# Side-chain replacements in a minibinder against PCu(A)C

The target is PCu(A)C, a copper chaperone from Hydrogenophilaceae. Its site is a methionine-rich surface of strands, bordered by loops that carry several charged residues.

Target sequence: MEMTRFVVRRNLLAWLVVGAVAGVTATAHAQAPVTITDPWVRATVPGQKATGAFLQITAHEAVTLVGGKTPVAPVVEIHEMKMVGDRMQMRALPNGLAIGAGQTVALEPGGYHVMLIDLPKAVEVGQKVPLTLTFTTTNGERLDVDIEAEVRPLGRMGRPMSHGGLGHGPQR

Starting binder, 68 residues in three helices: MLSRRERRMKQLMEFMWDFMMGKMQYKSGRMTKEQFRRFLKALDREFRRYFREDFDFRAFFYYFFFRQ

A model of the two together, with the target as the first chain:
């Protein structure tokens, strides 16, 4: 007789414990591994088949930017451009761009950028460009981050970068 | 917080980047010579708007332009 009441009492306590665990797990999520700010794309003139996307990445944990995709271009690559003496040098980064925990990296003209290649249509001011950036984490997981970039005219400087993301150690 | 000189240099890098993109597309055959000439005219028009009275920056950009 007592064992039957004990079983019912255990079932009620188990339900209360399960509910508490579910509530805790719902609130314990860490912040997103990256934050993307100020995304924009350079407008094209007639005849251009490639352009660049630019933005700031703040990594809350160590990640590597390894690629991206967009409906406006079949090929997306991560590139670096820099001035060496009086010559501009550009290269693809086939292994991506490593970003340390707590770092902010600016993708900007004359530096790192996302190349959009083989554009079937012009990219024009007033359009919004959907862009997915693909990262890998230190544990090997893939992370896709969806953003929407505004289009800026030829020769227009991007929104002032927050160099208040500090002179990041990796740029030394 | 960028100084005035730093902002002007970043603006110059915008035009240098745009030029290199046009040149690469022309050299790879993605643009015709006529399309590239039209691109250069559009780029030069915007450049002169930003550096209208900055003759040292204009001289440097055209020197850079011919070096590439």
């Amino acid at each position: 007789m007592e064992m039957t009441r004990f079983v019912v009492r255990r079932n009620l306590l188990a339900w209360l414990v399960v509910g508490a665990v579910a509530g805790v797990t719902a609130t314990a999520h860490a912040q997103a591994p990256v934050t993307i700010t100020d995304p924009w794309v350079r407008a094209t003139v007639p005849g251009q088949k490639a352009t660049g996307a630019f933005l700031q990445i703040t990594a809350h944990e160590a990640v590597t930017l390894v690629g991206g995709k967009t409906p406006v271009a079949p090929v997306v690559e991560i590139h670096e451009m820099k001035m060496v003496g009086d010559r501009m040098q550009m290269r693809a980064l086939p292994n991506g761009l490593a970003i340390g925990a707590g770092q902010t990296v600016a993708l900007e003209p004359g530096g790192y950028h996302v190349m959009l290649i083989d554009l079937p249509k012009a990219v024009e001011v007033g359009q919004k460009v959907p862009l997915t950036l693909t990262f890998t984490t230190t544990n090997g997981e893939r992370l896709d981050v969806d953003i929407e970039a505004e289009v800026r005219p030829l020769g227009r400087m991007g929104r002032p970068m927050s160099h208040g993301g500090l002179g990041h150690g990796p740029q030394r | 917080m960028l100084s005035r000189r730093e902002r002007r240099m970043k603006q110059l890098m915008e035009f240098m980047w745009d030029f290199m993109m046009g040149k690469m597309q022309y050299k790879s055959g993605r643009m015709t010579k006529e399309q590239f000439r039209r691109f250069l005219k559009a780029l030069d028009r915007e450049f002169r708007r930003y550096f209208r009275e900055d003759f040292d920056f204009r001289a440097f950009f055209y020197y850079f332009f011919f070096r590439q």

Every structure and effect described here is predicted, and none comes from measurement. Each step alters the parent sequence, meaning the best design so far. Target residues are labelled as such; all others belong to the binder.

## Step 1: M21E and M31S

M21, in helix 1, rests against target A50, T51, M90 and M115, while loop residue M31 meets target G47 and Q48. Together these replacements sharply lower predicted affinity and are dropped. No reliable pose emerges, so contacts cannot explain the result, though burying a charge beside methionines is a plausible cost.

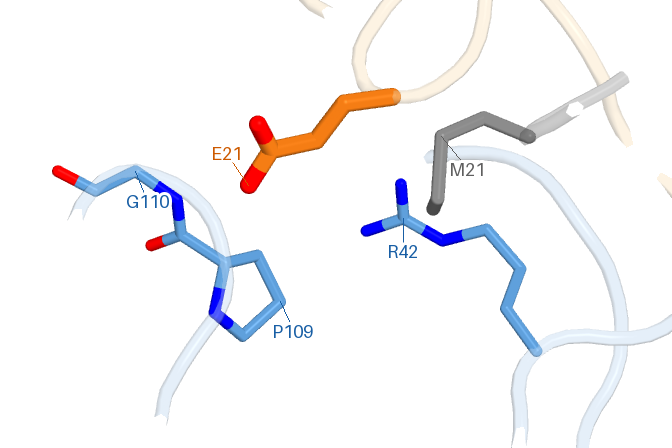
M21E near target R42, P109 and G110, with the old binder overlaid on the new pose (old side chain gray, new orange, target residues blue). Only one of the repeated predictions is pictured each time, with dashes for its possible hydrogen bonds; the discussion ignores those that don't recur across predictions.

## Step 2: W17F, D18I and M21A

In helix 1, W17 contacts target R42, T51, G52, F54, M81, P109 and H113. D18 forms a salt bridge with target R42, and M21 lies by target M90 and M115. Against the parent sequence, this set is predicted to make a better binder, and it is carried forward.

The pose shifts. F17 exchanges target R42 and P109 for target M90 and M115, I18 meets target R42, Q48 and L154, and A21 retains only target M115. Smaller side chains at 17 and 21 may let the helix settle differently on the nonpolar surface, but no replacement can be credited alone.

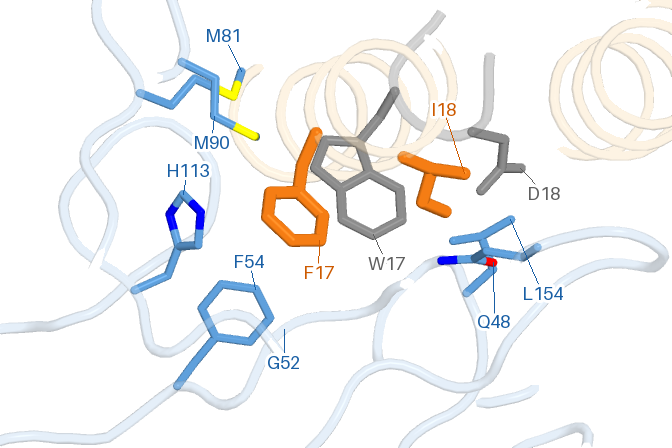
W17F and D18I among target Q48, F54, M81, M90, H113 and L154.

## Step 3: R5K, E14Q and E53H

E14, in helix 1, pairs with target R42 and contacts target P109 and G155. R5 has no steady partner, and loop residue E53 grazes target G167. Modelled affinity stays about as it is, so the parent sequence stands. Q14 keeps only target P109, suggesting that the salt bridge is dispensable.

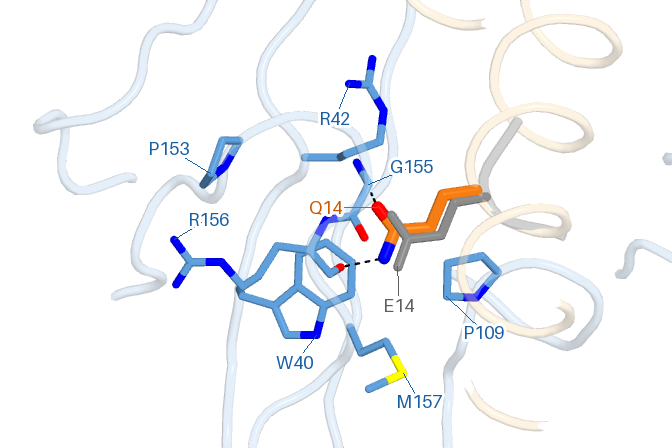
E14Q beside target W40, R42, P109 and G155.

## Step 4: M16R, R52S and D56H

M16, in helix 1, brushes target M81 and M88, while R52 in a loop and D56 in helix 3 make no lasting contact. The replacements keep predicted affinity roughly unchanged and are not retained. R16 lies against target M88, where its hydrocarbon stem may stand in for methionine.

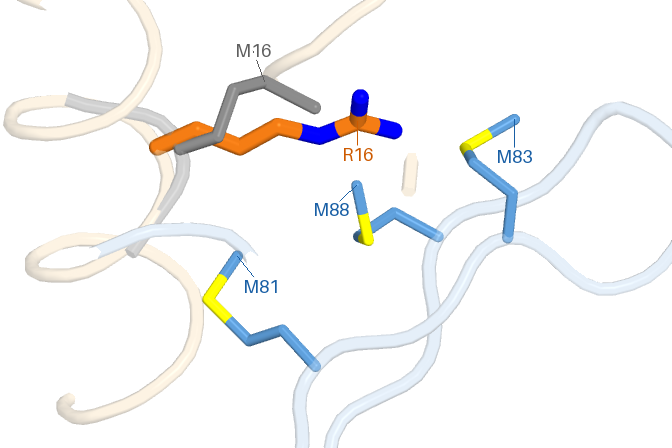
M16R beside target M81, M83 and M88.

## Step 5: Y50N and E53D

Y50, in helix 2, rests on target L154 and G155 and hydrogen-bonds to the former's backbone. E53 only skims target G167. The pair is predicted to give a better binder and joins the parent sequence.

N50 keeps target G155 and hydrogen-bonds to the backbone of target R156, while D53 has no steady partner. In helix 3, F60 gains target M83 and Y63 gains a hydrogen bond to target D86. A compact amide may suit this target loop, although the two replacements are not separated.

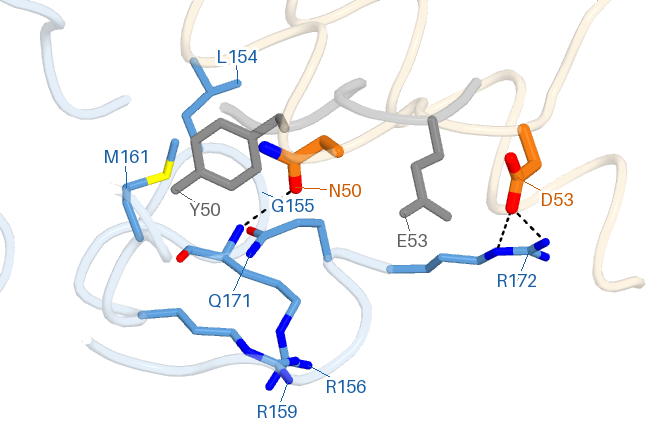
Y50N and E53D with target L154, G155, R156 and R159.

## Step 6: Q11L, E14D and Q25L

Along helix 1, Q11 has no steady contact, E14 now meets target W40, R42 and P109, and Q25 touches target A50. Expected affinity remains much the same, and the set is dropped. L11 reaches target L154 and G155, L25 adds target K49, and D14 pairs with target R42. Losses elsewhere, including K10's salt bridge to target E108, may offset these gains.

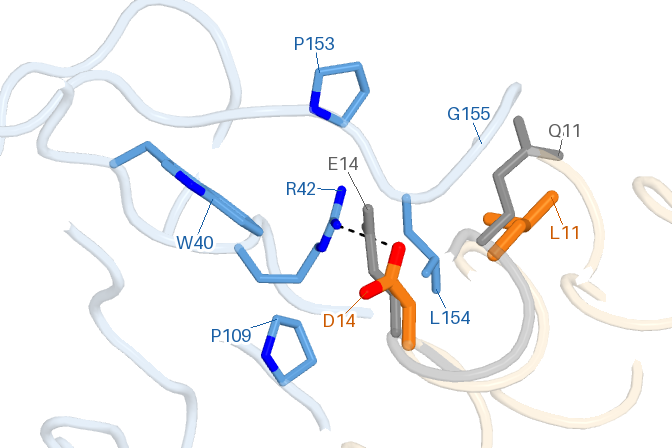
E14D and Q11L near target W40, R42, P109, L154 and G155.

## Step 7: I18A and R49K

I18 sits against target R42, Q48 and L154, whereas R49, in helix 2, hardly reaches target R156. These replacements lower predicted affinity and are discarded. A18 merely grazes target Q48, and K49 remains as marginal as the arginine. Lost packing at 18 is the likelier cause.

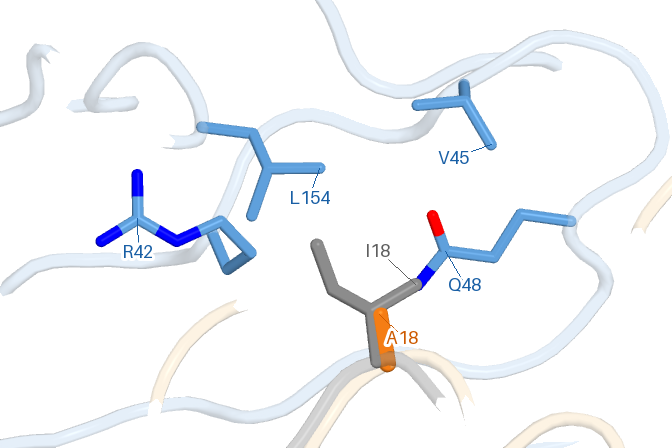
I18A among target R42, V45, Q48 and L154.

## Step 8: F17I and F39Y

F17 nestles against target strand residues including T51, G52, F54 and M115. F39, in helix 2, covers target V45, G47 and Q48. The pair is predicted to leave a much poorer binder, so the parent sequence stays.

I17 gains target P109 but loses target T51, G52 and M115, and Y39 loses target V45. A branched side chain probably fills the flat ring's space poorly, though the new hydroxyl at 39 may contribute.

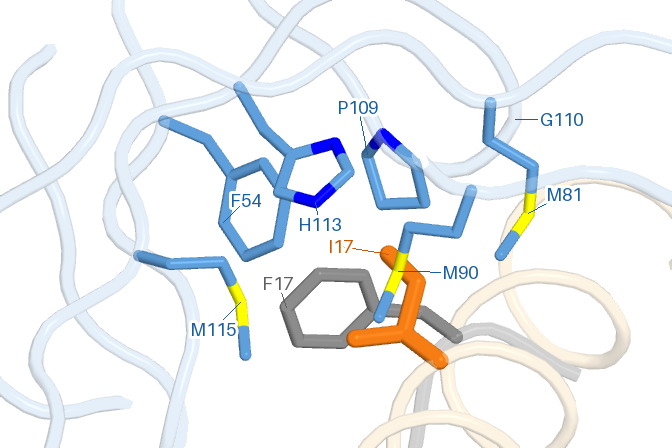
F17I among target F54, M81, M90, H113 and M115.

## Step 9: M24W and M31I

M24, in helix 1, touches target H79 and M90, and M31 now meets target K49. Modelled affinity weakens, and neither replacement is kept. W24 trades target M90 for target M115 and I117, while I31 keeps the same partner. The rigid indole may fit less well than flexible methionine.

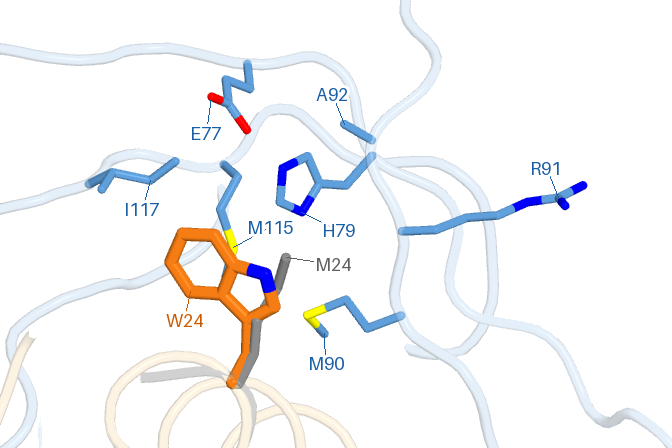
M24W beside target H79, M90, M115 and I117.

## Step 10: E14D, M24W and Q68N

E14 lies against target W40, R42 and P109, M24 against target H79 and M90, and terminal Q68 has no stable contact. The combination greatly lowers computed affinity and is set aside.

D14 contacts only target R42, W24 again leaves target M90, and N68 brushes target R87 and M88. F17 also loses target M115, and I18 loses target Q48. Changing both flanks of these central residues may unsettle them.

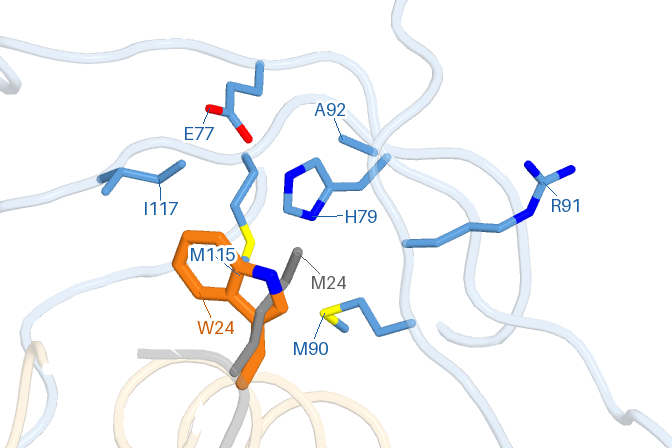
M24W with target E77, H79, M90, M115 and I117.

## Step 11: Q11L and Q68N

Neither glutamine has a steady partner on the target. The pair is predicted to leave binding essentially unchanged and is not carried forward. L11 touches target G155 and N68 skims target R87 and M88, while K10 loses its salt bridge. Both positions appear peripheral.

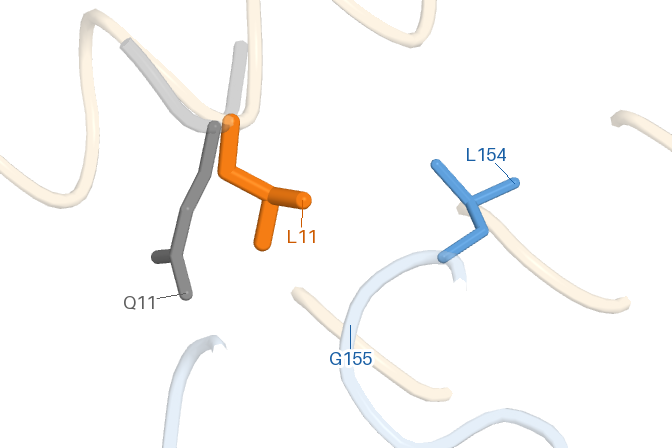
Q11L near target L154 and G155.

## Step 12: F15L and M16L

These helix 1 neighbours contact target L154 and M88, respectively. Predicted affinity weakens, and the parent sequence remains. Both leucines keep those partners, and L16 adds target M81. However, M20 loses target M81 and N50 loses its backbone hydrogen bond, so the cost may be indirect.

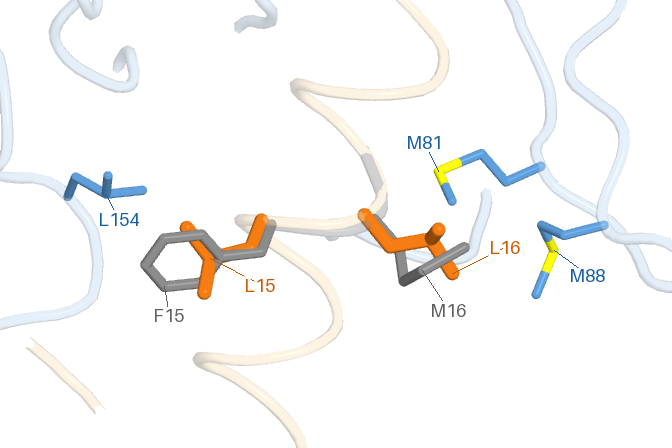
M16L and F15L beside target M81, M88 and L154.

## Step 13: F15M, M20I and R30K

F15 touches target L154, and M20, also in helix 1, spans target M81, M88, Q89 and M90. Loop residue R30 rests on target I117 and pairs with target D118. The replacements lower expected affinity steeply and are dropped.

M15 keeps its contact, I20 retains only target M88 and M90, and K30 preserves the salt bridge but loses target I117. Reduced reach at 20 is one plausible cause among the three changes.

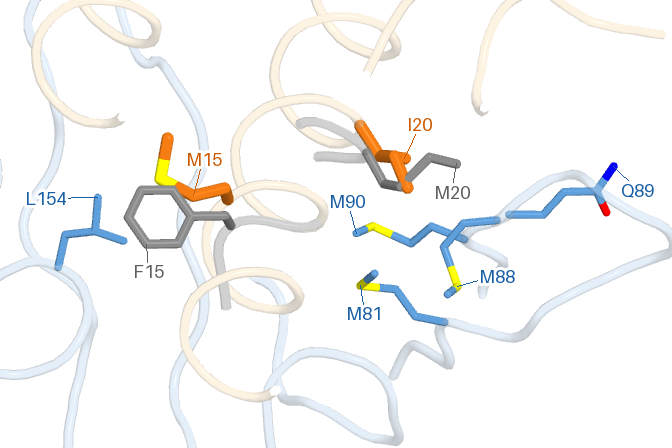
M20I and F15M with target M81, M88, Q89, M90 and L154.

## Step 14: I18T and M24W

I18 contacts target R42, Q48 and L154, and M24 contacts target H79 and M90. The prediction is a poorer binder than the parent sequence, which stays. T18 hydrogen-bonds to target R42 but loses target Q48, and W24 again gives up target M90. Every W24 variant fares worse, which implicates tryptophan without isolating it.

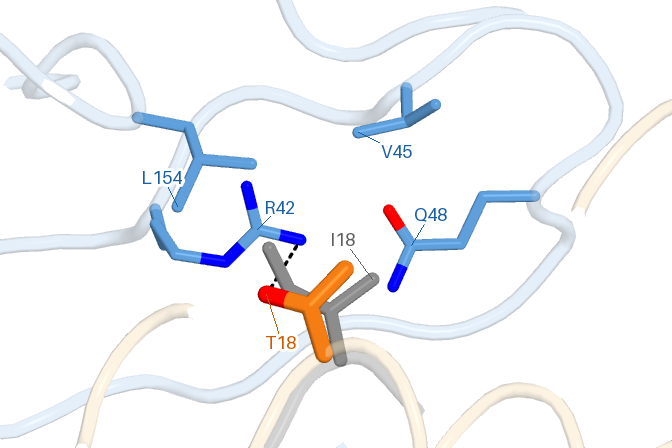
I18T among target R42, V45, Q48 and L154.

## Step 15: R49I and Y63F

R49 grazes target R156, and Y63 hydrogen-bonds to target D86. Modelled affinity weakens greatly, and the pair is discarded. Neither new residue holds a steady contact, the pose shifts, and N50's hydrogen bond and F60's contact with target M83 disappear. The tyrosine hydroxyl may anchor helix 3, though R49I could also matter.

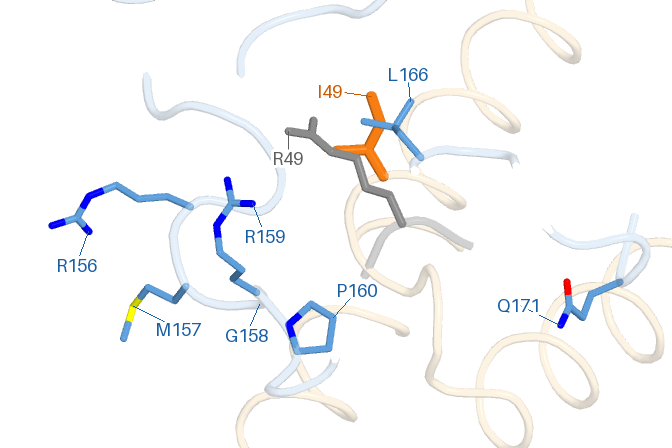
R49I near target R156, M157, R159 and L166.

## Step 16: Q11L, Q25L and K27R

Of these helix 1 residues, only Q25 has a steady partner, target A50. The set keeps predicted affinity about level and is not adopted. L11 gains target G155, L25 adds target K49, and R27 stays free. Y63 loses its hydrogen bond, so either new packing compensates or that bond alone is not decisive.

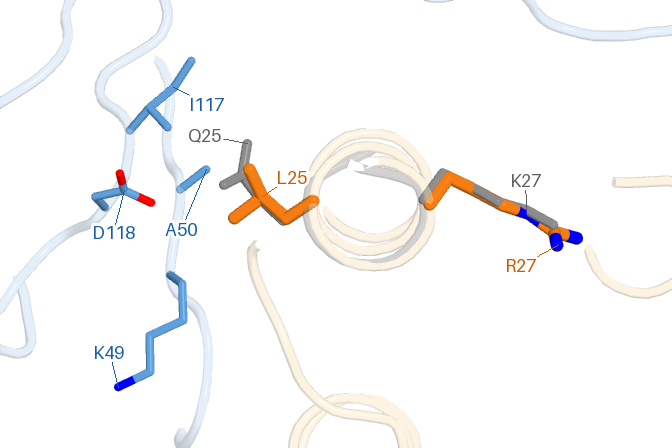
Q25L and K27R near target K49, A50, I117 and D118.

## The resulting design

The best design carries W17F, D18I, M21A, Y50N and E53D, from steps 2 and 5. It is predicted to bind far better than the start, with a confidently modelled interface.

Final sequence: MLSRRERRMKQLMEFMFIFMAGKMQYKSGRMTKEQFRRFLKALDREFRRNFRDDFDFRAFFYYFFFRQ

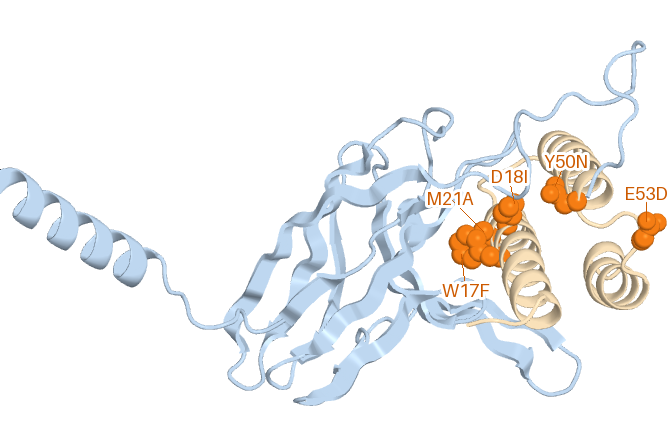
The final complex, with the target pale blue, the binder pale orange and side chains that differ from the start as orange spheres.

## What this target wants

The predictions favor a nonpolar face on helix 1: phenylalanine at 17 against the target's strands, isoleucine at 18 beside target L154, a small residue at 21, and flexible methionines at 20 and 24 around target M90. They also favor keeping F15, R30 opposite target D118, F39 by target V45, an amide at 50 for the target's loop backbone, and F60, Y63 and F64 along target M83 to M88.

Designs fare worse with a charge at 21, branched aliphatic residues at 17 or 20, smaller residues at 18, tryptophan at 24, or R49I with Y63F, although all of this evidence comes from combined replacements. Added leucines at 11 and 25, or a salt bridge from 14, bring no evident predicted gain.